How can a small protein cover exposed hydrophobic side chains while also satisfying the polar groups beside them? This site on a YlxM family DNA-binding protein from Clostridia poses that problem, with leucines and aromatic rings set among amides and charged residues on a mostly helical surface.

Target sequence: MNTIPKINESARLFDFYGTLLTEKQQLIFKLYYYDDLSLGEIAQELNISRQAVYDIIKRTENLLKNYEDNLQLWAKYQKTEKNIKDIKPRLLASNIDGKEKQRLLALLDSLLEN

Starting binder, a helical protein of 77 residues: SRKEAILKVAKEVFENLLDENGIEFDFDFDIDSPEDLLDRLVDLIKRLEGSGDYDDETRKIAAAVKVAIKLLRKFLR

Computed backbone of the complex, before any changes:
């Protein structure tokens, strides 16, 4: 799995739950997962120990996982996305009027908005 | 249950926001429903803002309470 770009599970959970974190947790998480800074680079930038950076990242990952375990926002999004992916080809192949078909496609896309 | 999950997350979010800001706040979390927690937090925010107290700790507590209230209202709809 390519975890260096912004595709890992923790980064996805942050999209859903990041506003429930402190500003410090958000900053360090973004530096690590979005800006690709190493623990040492973050430690130097914030003038804290490498161990402190690691501890904050691990605590943040655990909070995000625990929030998802209880609220399932990402799992619901994935299920909705899967259902839309199944429905769209059937809608496109239907005999529904072209103008109404475009309205229905737009409504399906709106179900993915957070 | 869904209500138990909402309650657990709301308590954890509130505790995380205060703990990471170095604030030790003794709030009674012997609450069994998210609706009761919401009522308690609404009462708390009224007291905090009604006092006219603007010190930094009080503002941070109020901000954490507001995040928890917003979460509870979102998921209890």

All structures and outcomes here are computed by a model, and none is measured. Each mutant is made from and compared with the working design, the best so far. Residues are the binder's unless marked as the target's.

## Mutant 1

What follows from N to Y at position 21, in helix 1, and I to S at position 31, in a loop? Neither original residue contacts the target steadily.

Prediction: The mutant is predicted to bind better and becomes the working design. Y21 rests against target T22, while S31 makes no lasting contact and E12 loses its packing against target L63 and Y67. The ring's added surface may explain the gain, though neither change is tested alone.

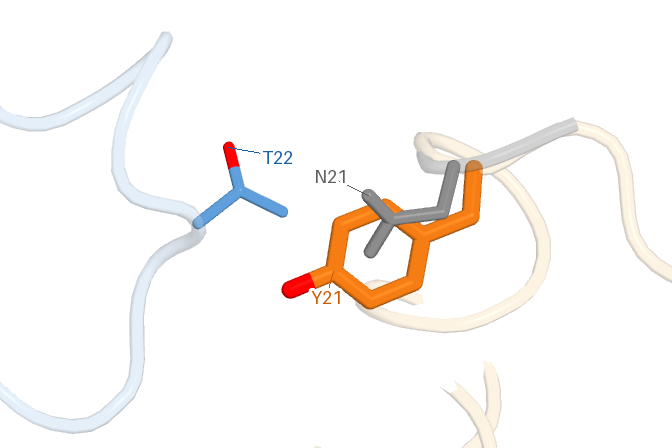
N to Y at position 21 beside target T22, with the old side chain gray, the new one orange and target residues blue. Here and below, any dashes link polar atoms that lie close in one sampled model; the text counts only contacts that most of the models share.

## Mutant 2

E12 hydrogen-bonds to target N66, V13 contacts target L20 and Y67, D19 pairs with target R59, and F75, in helix 3, covers target L71 and L73. What happens with E to D at position 12, V to P at 13, D to S at 19 and F to G at 75?

Prediction: A large predicted loss, with no reliable placement on the target. Proline may distort helix 1, and glycine removes a hydrophobic side chain, but the blame cannot be divided.

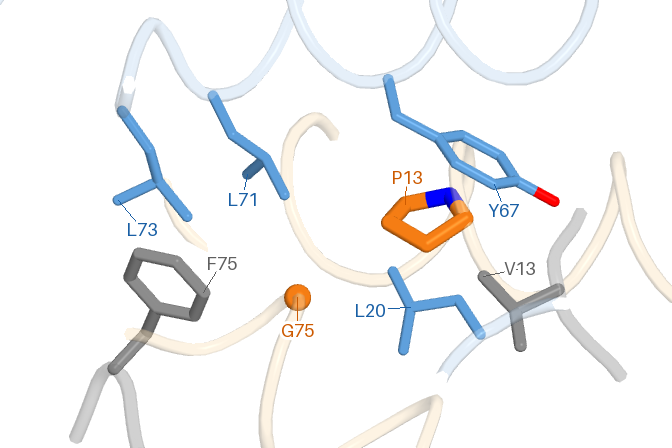
V to P at position 13 and F to G at 75, overlaid on the earlier pose near target L20, Y67, L71 and L73.

## Mutant 3

D19 forms a salt bridge with target R59. What does D to Y at position 19 do?

Prediction: It is expected to enhance affinity and is kept. Y19 lies against target R59, although L17 loses contact with target L21. An aromatic face suits arginine's flat charged group and may be worth more than a salt bridge competing with water.

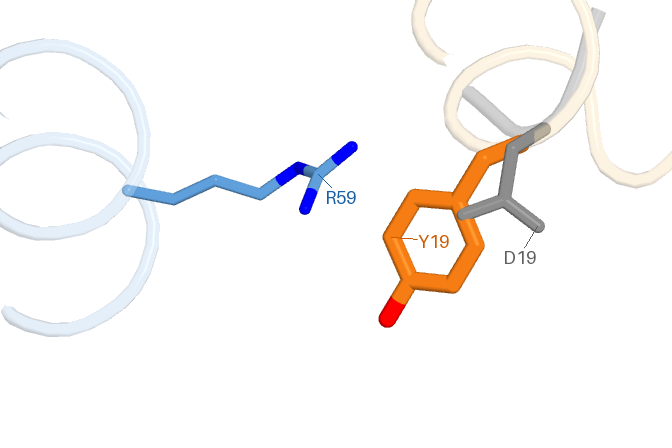
D to Y at position 19 beside target R59.

## Mutant 4

V13 sits against target L20 and Y67, while loop residue F25 has no steady target partner. How do V to L at position 13 and F to D at 25 fare?

Prediction: The mutant is much less likely to bind, by the model, and its position is uncertain. Leucine may crowd a space that fits valine, or losing F25 may weaken the binder's fold.

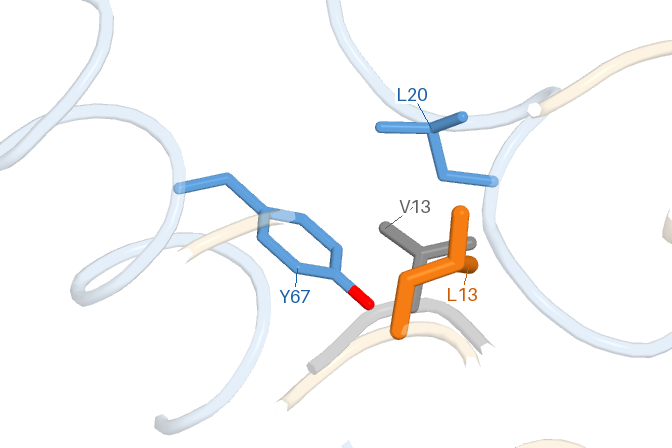
V to L at position 13 near target L20 and Y67.

## Mutant 5

I6 grazes target L71, and K8 grazes target N70. E20 contacts target T22, hydrogen-bonds to target Q25 and pairs with target R59. What comes of I to L at position 6, K to R at 8 and E to N at 20?

Prediction: Affinity is expected to fall sharply, and no convincing complex forms. Shortening and neutralizing residue 20 is a plausible cause, though the two conservative changes may contribute.

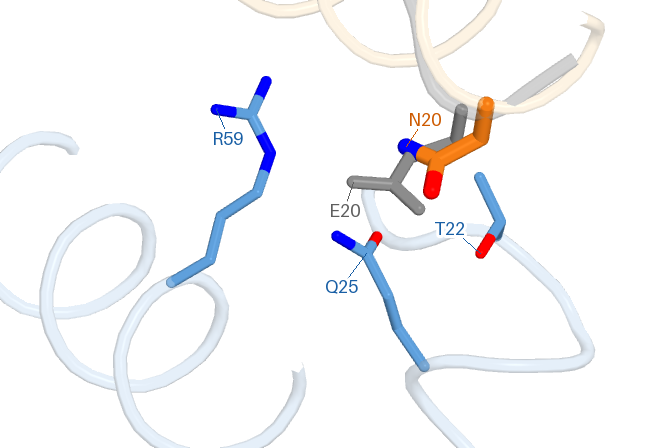
E to N at position 20 near target T22, Q25 and R59.

## Mutant 6

N16 hydrogen-bonds to target Q25 and R59, both also partners of E20, and contacts target L63. K8 brushes target N70, and V67 in helix 3 meets target L20. What about K to L at position 8, N to D at 16, E to Q at 20 and V to M at 67?

Prediction: This mutant is predicted to bind far worse, without a settled pose. Aspartate lacks asparagine's hydrogen-bond donor and glutamine lacks glutamate's charge, so the shared polar network may suffer.

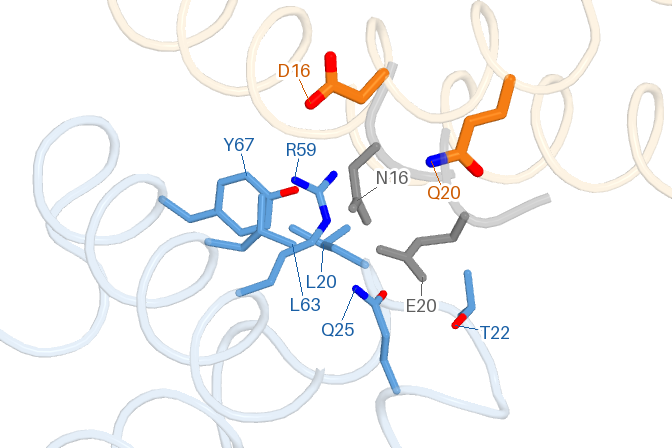
N to D at position 16 and E to Q at 20, overlaid on the earlier pose near target T22, Q25, R59 and L63.

## Mutant 7

Neither E49 in helix 2 nor E57 in helix 3 touches the target consistently. What is the effect of E to A at position 49 and E to G at 57?

Prediction: A predicted loss. The new residues make no steady target contact either, so the contacts do not explain it.

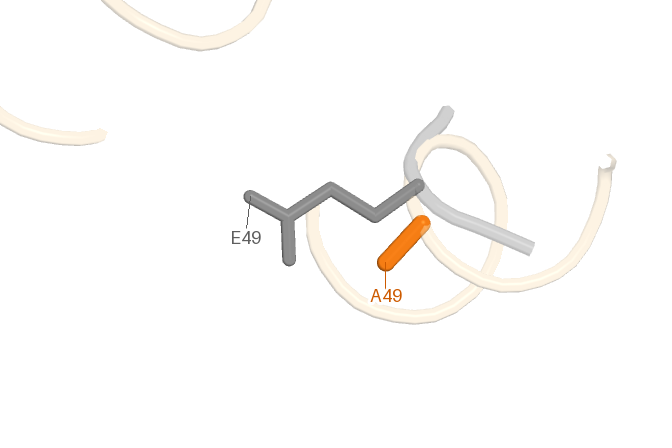
E to A at position 49, with no target residue nearby.

## Mutant 8

I6 lightly touches target L71, and Y19 leans on target R59. How does the design respond to I to M at position 6 and Y to F at 19?

Prediction: The pair is expected to reduce affinity. M6 and F19 keep the same partners, leaving the cause unclear. Either the missing hydroxyl or the more flexible methionine could matter.

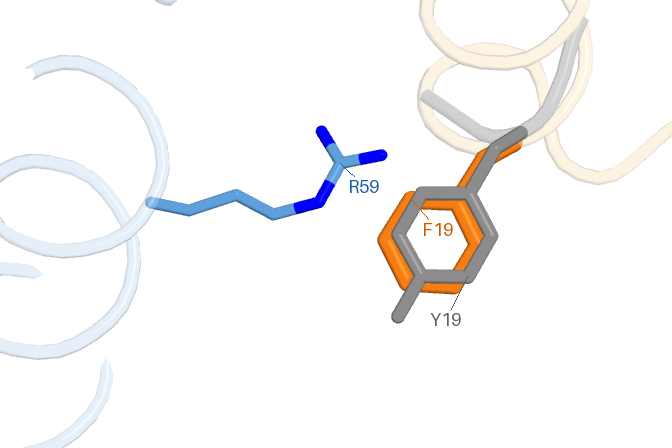
Y to F at position 19 beside target R59.

## Mutant 9

L17 contacts target T22, Y19 contacts target R59, and E20 engages both as well as target Q25. What results from L to R at position 17, Y to K at 19 and E to R at 20?

Prediction: By the model, binding becomes far less likely, and no dependable pose emerges. The clustered positive charges probably repel target R59, besides removing its salt bridge.

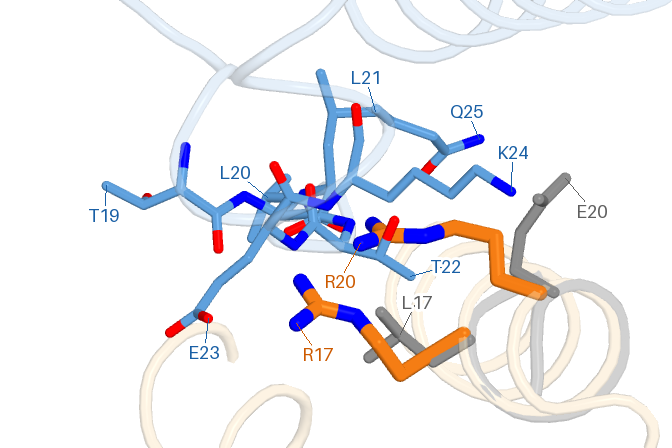
E to R at position 20 and L to R at 17, overlaid on the earlier pose along target T19 through Q25.

## Mutant 10

N16 bonds to target Q25 and R59, L17 meets target T22, and Y19 covers target R59. Where do N to A at position 16, L to F at 17 and Y to S at 19 lead?

Prediction: To a large predicted loss and an uncertain complex. Alanine cannot make asparagine's side-chain hydrogen bonds, serine offers little packing, and phenylalanine may be too bulky. Any of these could contribute.

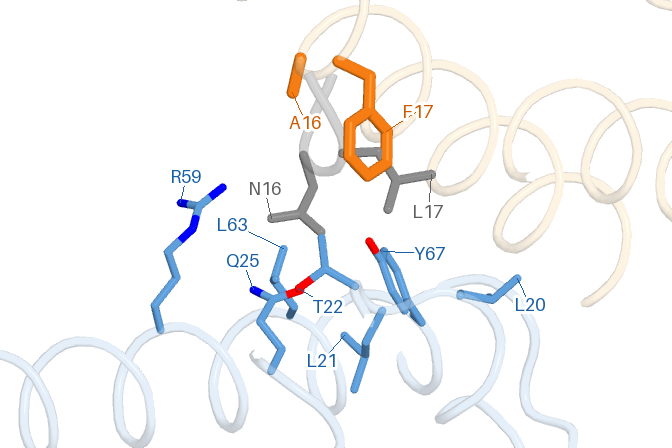
N to A at position 16 and L to F at 17, overlaid on the earlier pose near target T22, Q25 and R59.

## Mutant 11

Y21 rests on target T22, and F75 on target L71 and L73. What do Y to F at position 21 and F to M at 75 bring?

Prediction: A predicted gain, and both changes carry forward. F21 only skims target T22, while M75 keeps both leucine contacts. Flexible methionine may fit that patch better than a rigid ring, although its effect is not isolated.

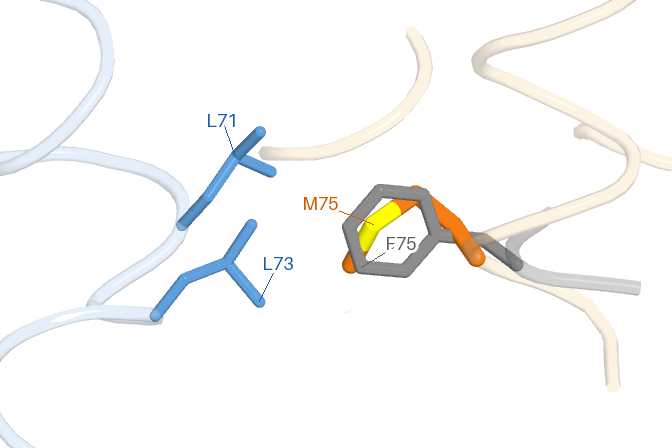
F to M at position 75 near target L71 and L73.

## Mutant 12

Early in helix 1, A5 contacts target N70, and V9 nestles among target Y67, N70 and L71. What happens with A to S at position 5 and V to S at 9?

Prediction: The mutant is predicted to bind much worse and cannot be placed with confidence. Serine probably fills valine's hydrophobic space poorly, and burying hydroxyls without partners is costly.

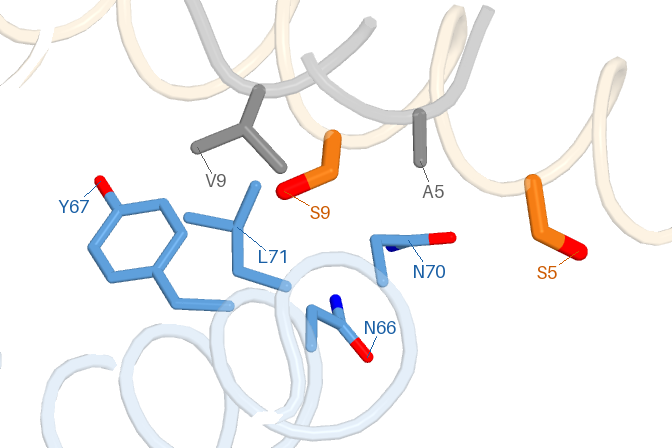
V to S at position 9 and A to S at 5 near target N66, Y67, N70 and L71.

## Mutant 13

E12 hydrogen-bonds to target N66 and F21 skims target T22, while V42 in helix 2 and E57 lack steady target contacts. How do E to A at position 12, F to Y at 21, V to I at 42 and E to G at 57 fare?

Prediction: The mutant is more likely to bind, by the model, and becomes the working design. A12 just brushes target N66 and Y67, Y21 restores packing against target T22, and I42 and G57 stay off the interface. The E12 hydrogen bond appears dispensable, but no single change earns the credit. G57 also appears in mutant 7, a predicted loss.

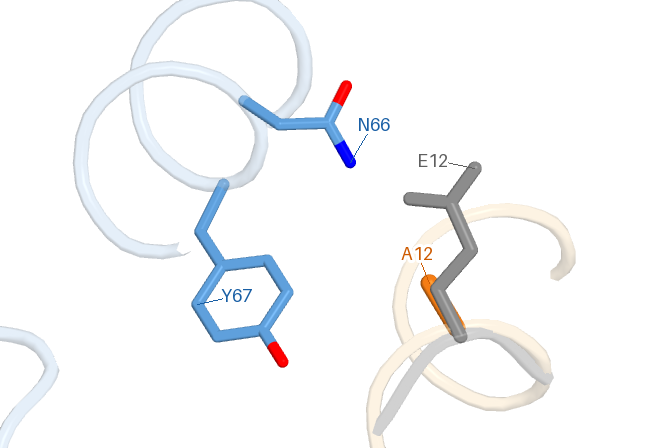
E to A at position 12 near target N66 and Y67.

## Mutant 14

A5 touches target N70, L17 and Y21 share target T22, and M75 covers target L71 and L73. What follows from A to N at position 5, L to F at 17, Y to K at 21 and M to Q at 75?

Prediction: These changes are expected to reduce affinity greatly, leaving no trustworthy pose. Polar glutamine probably suits the leucines poorly. F17 again accompanies a large loss, though never as the only change.

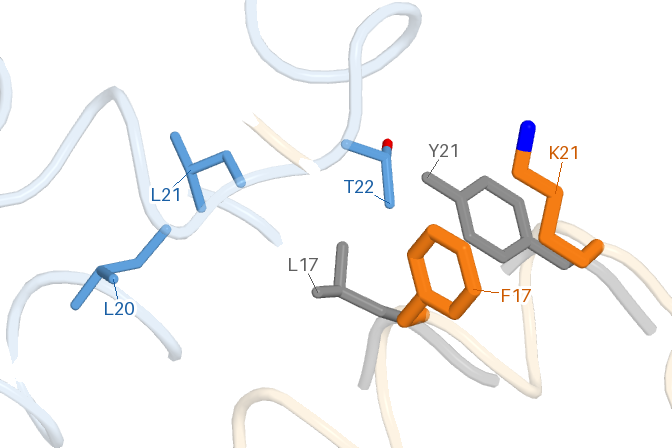
L to F at position 17 and Y to K at 21 near target L20, L21 and T22.

## Mutant 15

V65, in helix 3, has no steady target contact. What does V to M at position 65 do?

Prediction: The mutant is predicted to bind worse. M65 also stays off the target, yet E20 loses its hydrogen bond to target Q25 and V67 loses contact with target L20. The longer side chain may shift how the binder's helices pack.

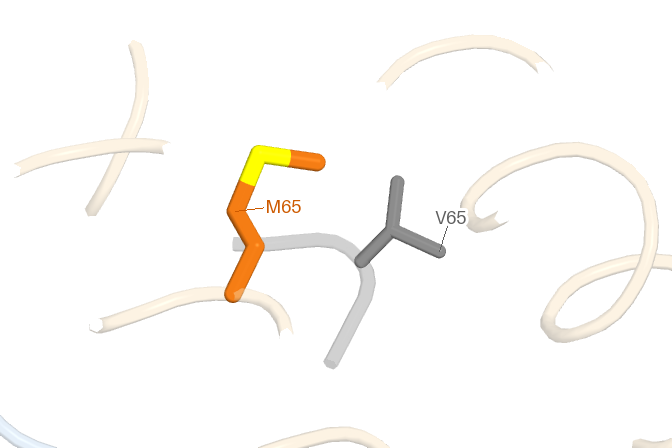
V to M at position 65, with no target residue nearby.

## Mutant 16

L17 contacts target T22, V67 contacts target L20, and K74 in helix 3 grazes target F16. What comes of L to N at position 17, V to K at 67 and K to R at 74?

Prediction: A predicted gain, and all three join the working design. N17 still touches target T22 and hydrogen-bonds to the backbone of target L20. K67 retains the contact with target L20, bonds to the backbone of target T19 and L21, and forms a salt bridge with target E23. R74 bonds to the backbone of target F16.

Elsewhere, K70 now meets target L20, while K8 leaves target N70 and E20 loses its hydrogen bond to target Q25. Together, the new donors probably help by satisfying exposed backbone carbonyls, which leucine and valine side chains cannot do.

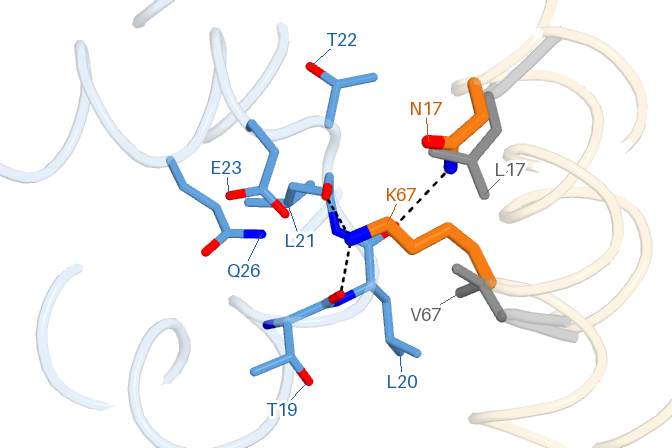
V to K at position 67 and L to N at 17 along target T19 through E23.

## Mutant 17

R2 bonds to the backbone of target L71 but lies near the like charge of target K76. I6 brushes target L71, N16 bonds to target Q25 and R59, and R74 to the backbone of target F16. What about R to K at position 2, I to D at 6, N to Q at 16 and R to Y at 74?

Prediction: Modelled binding is far worse, with no clear docking arrangement. Glutamine may overreach asparagine's partners, both arginine bonds are at risk, and aspartate puts a charge beside a leucine.

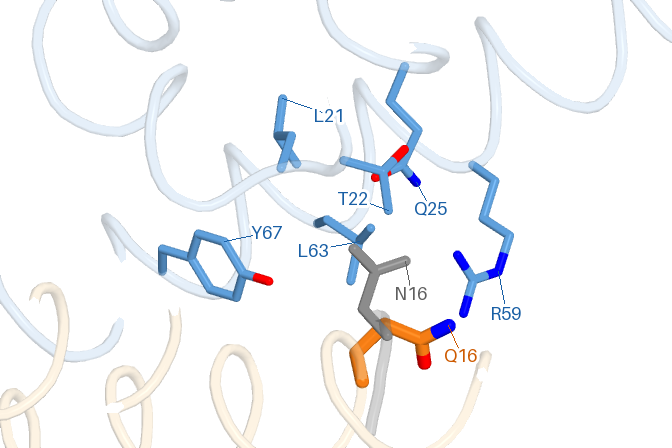
N to Q at position 16, overlaid on the earlier pose near target Q25, R59 and L63.

## Mutant 18

E20 contacts target T22 and Q25 and pairs with target R59, while K70 touches target L20. What results from E to D at position 20 and K to R at 70?

Prediction: Predicted binding is essentially unchanged, so the working design stays. D20 keeps its packing, hydrogen-bonds to target T22 and switches its salt bridge to target K24. R70 contacts target T19 and L20 and bonds to the former's backbone. These additions may merely offset the lost pairing with target R59.

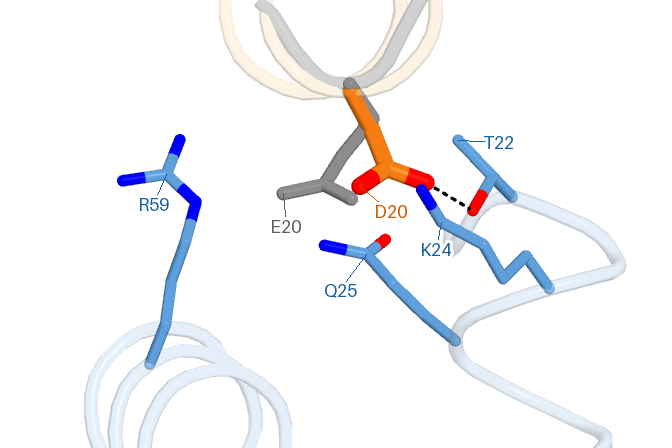
E to D at position 20 near target T22, K24, Q25 and R59.

## What this target wants

Mutant 16 is the best design overall and is predicted to bind far better than the start, with a confidently modelled interface.

Its sequence: SRKEAILKVAKAVFENNLYEYGIEFDFDFDSDSPEDLLDRLIDLIKRLEGSGDYDDGTRKIAAAVKKAIKLLRRMLR

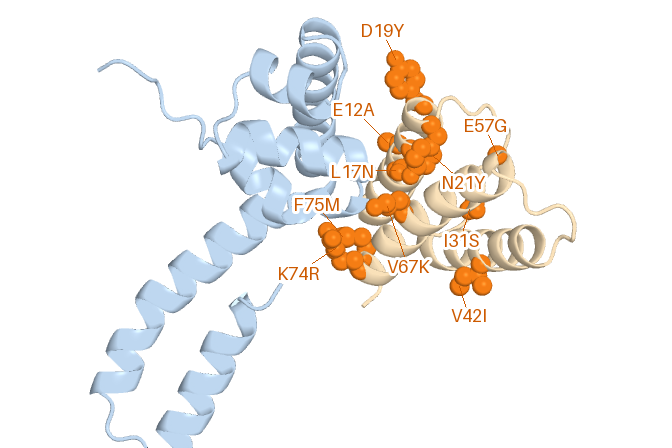
The final complex, with the target pale blue, the binder pale orange and side chains that differ from the start as orange spheres.

The predictions favor compact nonpolar residues at binder positions 5, 9 and 13, facing target L20, Y67, N70 and L71. Helix 3 extends this cover, with binder L71 on target L20 and M75 on target L71 and L73.

Around target T22, Q25 and R59, they favor asparagine at 16, an acidic residue at 20 and tyrosines at 19 and 21. Hydrogen-bond donors at 17, 67 and 74 suit the target backbone between F16 and L21, with K67 also pairing with target E23. Of these preferences, only Y19 is established by a lone change.

The predictions disfavor combinations that put proline in helix 1, polar residues at 5, 9 or 75, extra bulk at 13, phenylalanine at 17, substitutes for N16, or neutral or positive residues at 20. They also disfavor methionine at 65, a reminder that residues outside the interface can affect how it fits.